A minibinder against a Neisseriaceae cytoplasmic protein

The target was a cytoplasmic protein from Neisseriaceae, or possibly one domain of it: MPNRFQVASSSGNKMTNLSTDEALGAAAIAAHQFSFKNKAYLLPPQRCGCFSCLAIFRSTELEEGDFVPEDDGQFTACCPYCGIDSVIGENCGYAITPELLAAMQDYWF

The starting binder was: NPSKEELKEIIKENPLEDREILTLIFKAPLKGSLSKEEAIEVLEDYNELLEEMKEETTDPKEKASIERVQLRNNIFLSKLKQ

All structures and changes in binding described here were computed, not measured.

With Arg19Ile + Leu22Ala + Leu71Gln + Ile75Ser, predicted affinity fell sharply. In the starting design, Arg19 on the binder's second helix hydrogen-bonded to the target's Ser35 and formed a salt bridge with its Asp85, neither of which isoleucine can do. Leu71 and Ile75, on the fourth helix, had covered the target's Val68 and Cys78. The variant had no reliable pose, so the blame could not be apportioned.

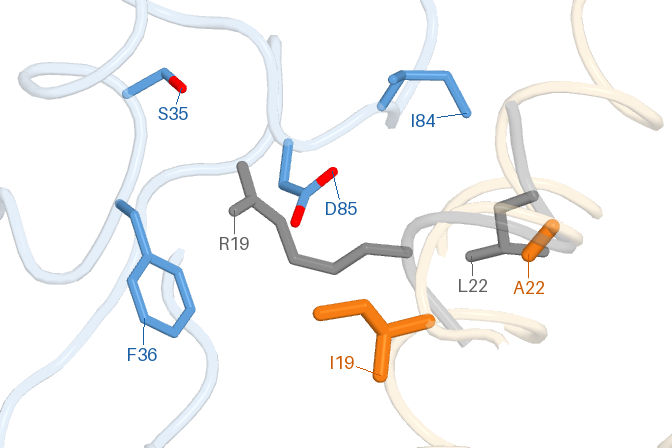
Arg19Ile + Leu22Ala overlaid on the earlier pose near target Ser35, Phe36, Ile84 and Asp85, with old side chains gray, new ones orange and target residues blue. The close-ups each come from a single predicted structure, whose polar contacts are dashed; the text follows the consensus of the predictions, so the two can differ.

Phe26Leu + Arg72Lys + Ile75Val + Phe76Leu was strongly unfavorable for predicted binding. The binder's Phe26 had spanned the target's Ser52, Cys53, Cys82, Ile84 and Phe109, whereas leucine reached only Cys82 and Ile84. Leu76 merely grazed the target, and Lys72 kept the salt bridge to target Asp85 but lost the one to Glu70. Conservative substitutions probably added up to a looser fit.

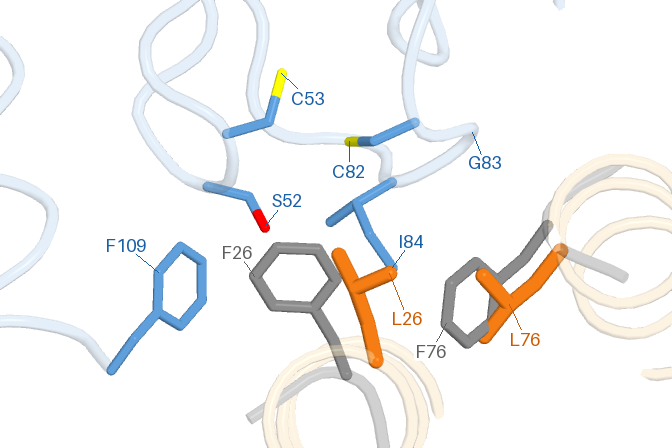
Phe26Leu + Phe76Leu beside target Ser52, Cys53, Cys82, Ile84 and Phe109.

Phe26Tyr + Lys79Leu seemed to diminish computed affinity greatly, leaving no credible complex. Lys79, on the binder's fourth helix, had lain along the target loop from Pro80 to Gly83 and hydrogen-bonded to the Pro80 backbone. A leucine side chain cannot make that bond, though the hydroxyl added at 26 may also have mattered.

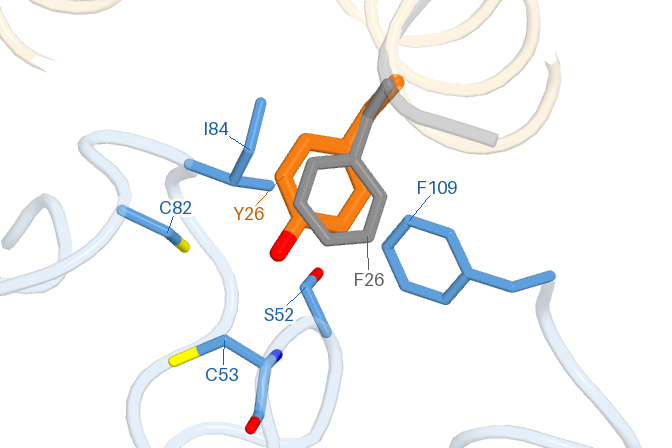
Phe26Tyr overlaid on the earlier pose near target Ser52, Cys53, Cys82 and Phe109.

Arg68Leu + Arg72Asp probably left the binder holding the target far less tightly, and no dependable pose emerged. These arginines had faced an acidic patch on the target, Arg68 lying against Pro69, Glu70 and Asp71, and Arg72 bridging Glu70 and Asp85. An aspartate there would be expected to turn attraction into repulsion.

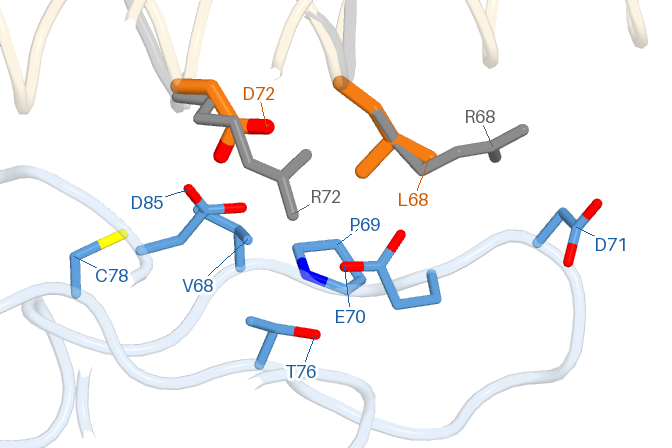
Arg68Leu + Arg72Asp overlaid on the earlier pose near target Glu70, Asp71 and Asp85.

For Arg68Met alone, the prediction was that binding was far down, again without a settled pose. Methionine is long and flexible like arginine but neutral. Although Arg68 had shown no salt bridge, its positive charge beside the target's Glu70 and Asp71 was therefore probably important.

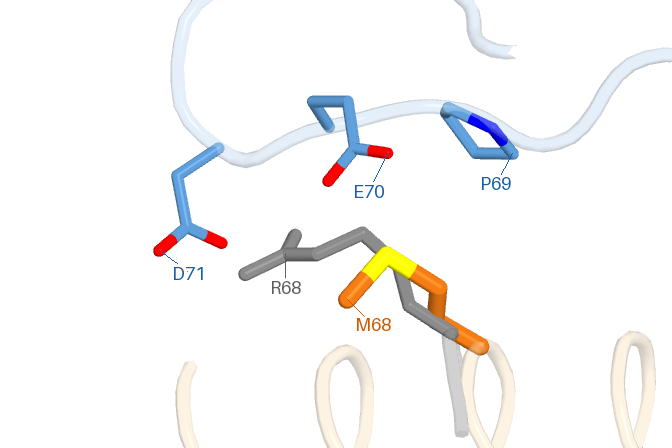
Arg68Met beside target Pro69, Glu70 and Asp71.

Leu71Ile appeared to leave predicted affinity higher. Leucine had touched only the target's Val68, while isoleucine also reached Pro69, although the binder's Arg72 lost some packing against Asp85. Branching closer to the backbone presumably suited this small nonpolar patch of strand. The variant became the best design so far, and Ile71 was carried forward.

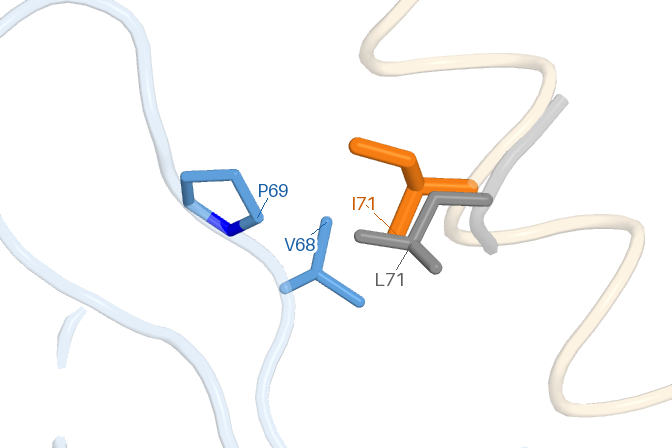
Leu71Ile beside target Val68 and Pro69.

With Lys27Leu + Arg72Asn, affinity was expected to decrease steeply, and the binder could not be placed with confidence. Lys27 had rested against the target's terminal Phe109, which leucine might also do. Asparagine, short and neutral, could not replace the salt bridges from Arg72 to target Glu70 and Asp85, making it the likelier culprit.

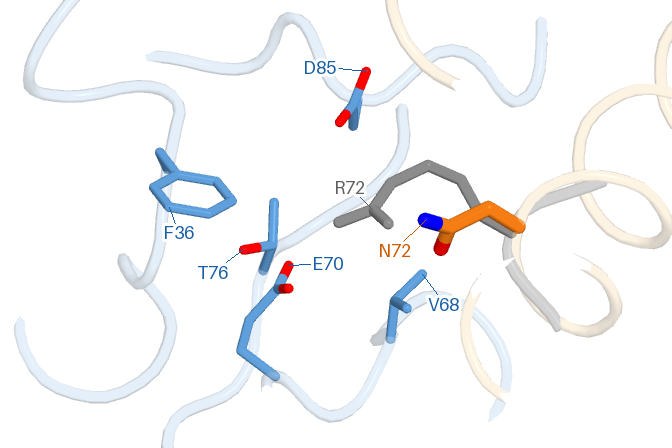
Arg72Asn overlaid on the earlier pose near target Val68, Glu70 and Asp85.

Phe26Tyr + Arg68Val + Phe76Pro + Lys79Arg was unfavorable for modelled binding. Tyr26 lost the target's Cys53 and Phe109, the binder's Val68 touched only Glu70, and Pro76 kept its contacts but may have strained the helix. Arg79 retained the bond to the target's Pro80 backbone and added a salt bridge to Asp66. The contacts did not establish why this loss was milder than with Arg68Met alone.

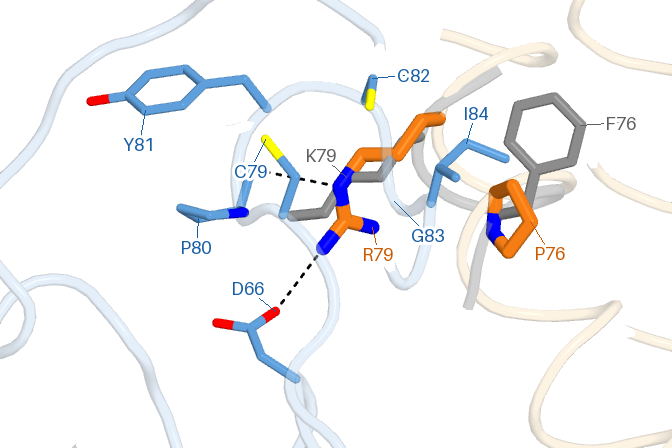
Phe76Pro + Lys79Arg beside target Asp66, Pro80, Tyr81 and Ile84.

Ile71Met + Ile75Lys seemed to weaken predicted affinity severely. Met71 kept the target's Pro69 but gave up Val68. Lys75 hydrogen-bonded to the backbone of target Gly65 and touched Val68 and Cys78, but left Gly83, as did the binder's Phe76 and Lys79. The new bond apparently did not repay the disturbed packing.

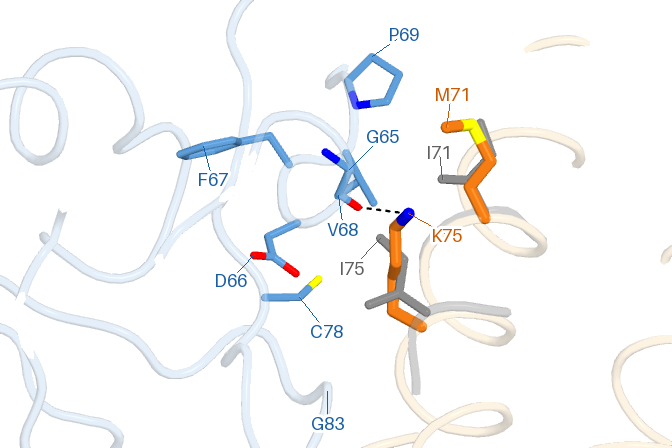
Ile71Met + Ile75Lys beside target Gly65, Val68, Pro69 and Cys78.

Arg19His + Glu20Lys + Ile71Val + Phe76Ala was predicted to leave the binder much more loosely bound. His19 hydrogen-bonded to the target's Asp85 but lost the salt bridge and the contacts with Ser35 and Phe36. Val71 fell short of target Pro69, and Ala76 only brushed Ile84. Position 20 made no lasting contact either way, so the shortened side chains were the likely cause.

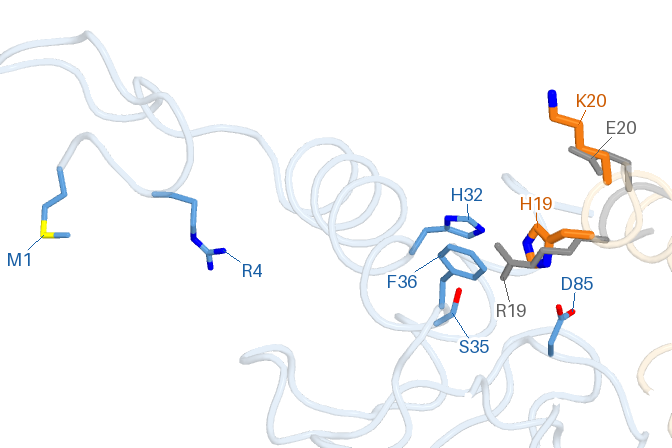
Arg19His + Glu20Lys near target His32, Ser35, Phe36 and Asp85.

For Leu22Tyr + Thr23Ile + Phe26Val + Lys79Arg, computed binding was down by a wide margin. Tyr22 gained a hydrogen bond to the target's Asp85 backbone while the binder's Arg19 lost its own, suggesting competition. Ile23 drew away from target Phe109, and Val26 kept only Ile84 and Phe109. Arg79 again paired with target Asp66 without rescuing the variant.

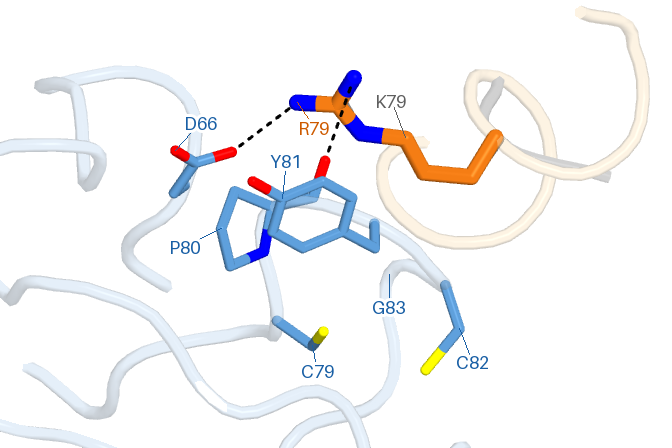
Lys79Arg beside target Asp66, Pro80, Tyr81 and Cys82.

Asn14His + Lys27Ala appeared to raise predicted affinity. Position 14, in a binder loop, made no steady contact before or after. Ala27 still touched the target's Phe109, and the binder's Lys31 gained a hydrogen bond to that residue's backbone. The smaller side chain may have made room, though neither substitution was tested alone. Both were kept in the best design so far.

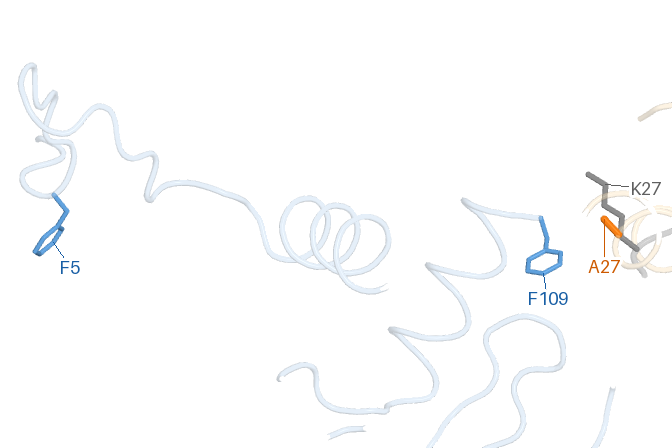
Lys27Ala near target Phe5 and Phe109.

With Arg19Gln + Phe26Tyr + Arg68Leu + Ile71Gln, predicted affinity dropped drastically and no convincing pose remained. The variant removed the positive charges facing the target's Asp85 and Glu70, and put a polar amide where isoleucine had covered its Val68 and Pro69. Any of these could have contributed, as could Tyr26.

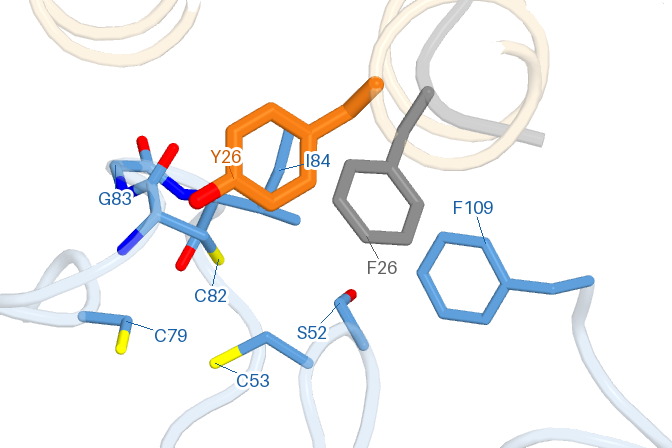
Phe26Tyr overlaid on the earlier pose near target Ser52, Cys82, Ile84 and Phe109.

Arg19Met + Arg68His + Ile75Asn + Lys79Ile was highly unfavorable for computed binding, and the complex was undefined. Met19 and Ile79 could not supply the old side-chain hydrogen bonds to the target's Ser35 and Pro80. His68 would be mostly neutral beside the acidic patch, and Asn75 was probably a poor partner for target Cys78.

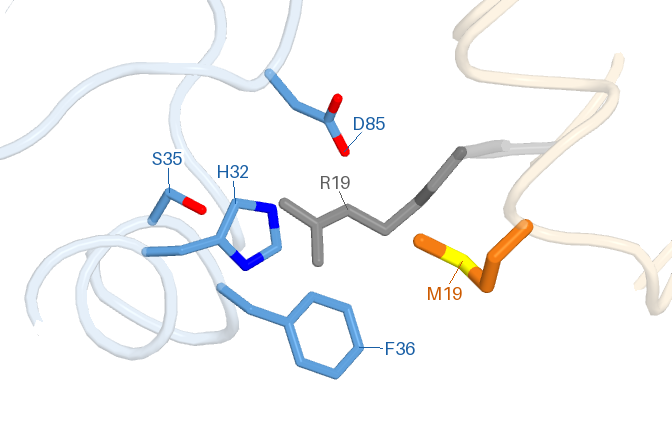
Arg19Met overlaid on the earlier pose near target Ser35, Phe36 and Asp85.

Thr23His + Phe26Thr + Pro29Gln + Ile75Leu seemed to enhance predicted affinity. His23 kept the contact with target Phe109 and added hydrogen bonds to the side chain and backbone of Asp85. Leu75 traded the target's Gly83 for Asp66 and Val68 while retaining Cys78. Thr26 touched only Phe109, so a large ring was dispensable in this setting. Gln29 made no steady contact, but removing proline may have eased the helix, and neighboring Leu30 now met Phe109. No substitution could be credited alone, and all passed into the best design so far.

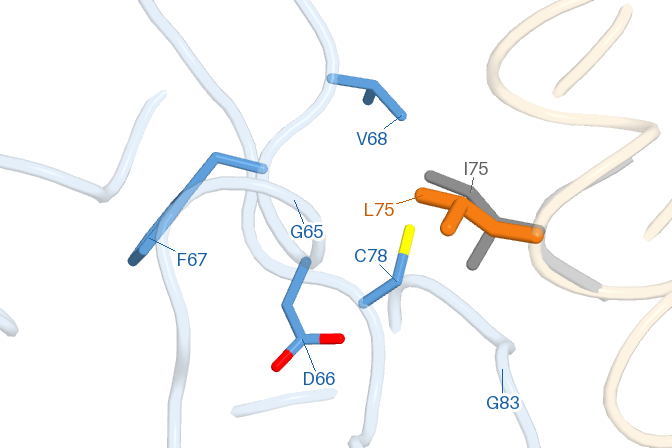
Ile75Leu beside target Asp66, Val68, Cys78 and Gly83.

Arg19Glu + Arg72Phe + Leu75Gly + Phe76Asn probably left the binder far more weakly attached, with no trustworthy pose. Both arginines pairing with the target's Asp85 were gone, one replaced by a like charge. Glycine and asparagine also removed the nonpolar groups that had covered its Cys78 and Ile84.

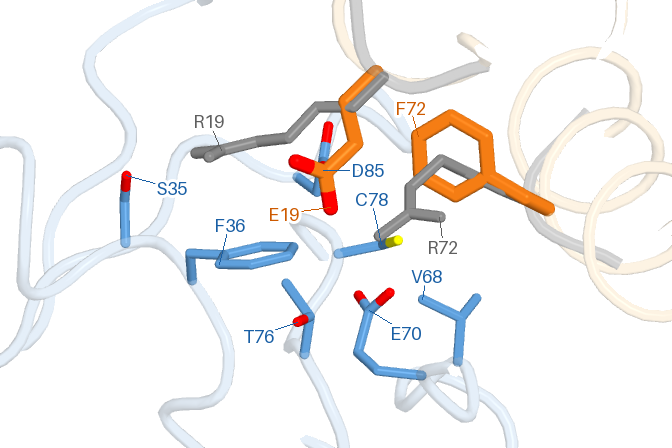
Arg19Glu + Arg72Phe overlaid on the earlier pose near target Ser35, Glu70 and Asp85.

For Phe76Tyr, predicted binding was about flat. Either ring lay against the target's Ile84, and the hydroxyl found no partner, suggesting that the ring made the useful contact. Phe76 was retained.

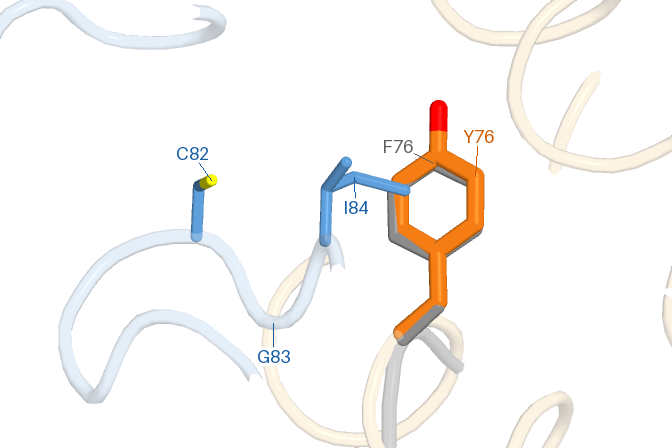
Phe76Tyr beside target Cys82, Gly83 and Ile84.

The best design overall combined Asn14His + Thr23His + Phe26Thr + Lys27Ala + Pro29Gln + Leu71Ile + Ile75Leu. It was predicted to bind far better than the start, through a confidently modelled interface.

Its sequence was: NPSKEELKEIIKEHPLEDREILHLITAAQLKGSLSKEEAIEVLEDYNELLEEMKEETTDPKEKASIERVQIRNNLFLSKLKQ

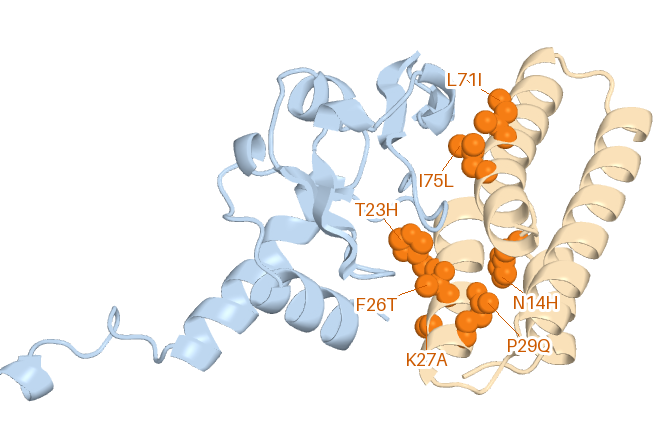
The final complex, with the target pale blue, the binder pale orange and side chains differing from the start as orange spheres.

The predictions favored long, positively charged side chains at the target's acidic sites: Arg19 at Ser35 and Asp85, Arg72 between Glu70 and Asp85, and Arg68 beside Glu70 and Asp71. Every variant replacing one of these fared worse, though only Arg68 was tested alone. His23 added hydrogen bonds to Asp85, and Lys79 supplied one to the target's Pro80 backbone.

Around these, the models favored nonpolar packing, with Ile71 over the target's Val68 and Pro69, Leu75 against Val68 and Cys78, and phenylalanine or tyrosine at 76 on Ile84. The target's Phe109 was accommodated by the binder's small Thr26 and Ala27, together with Leu30 and a hydrogen bond from Lys31. On the evidence of mostly combined substitutions, the things to avoid were neutral or acidic replacements for the arginines, aliphatic residues at 79, and small or polar side chains at 71, 75 and 76, apart from tyrosine at 76.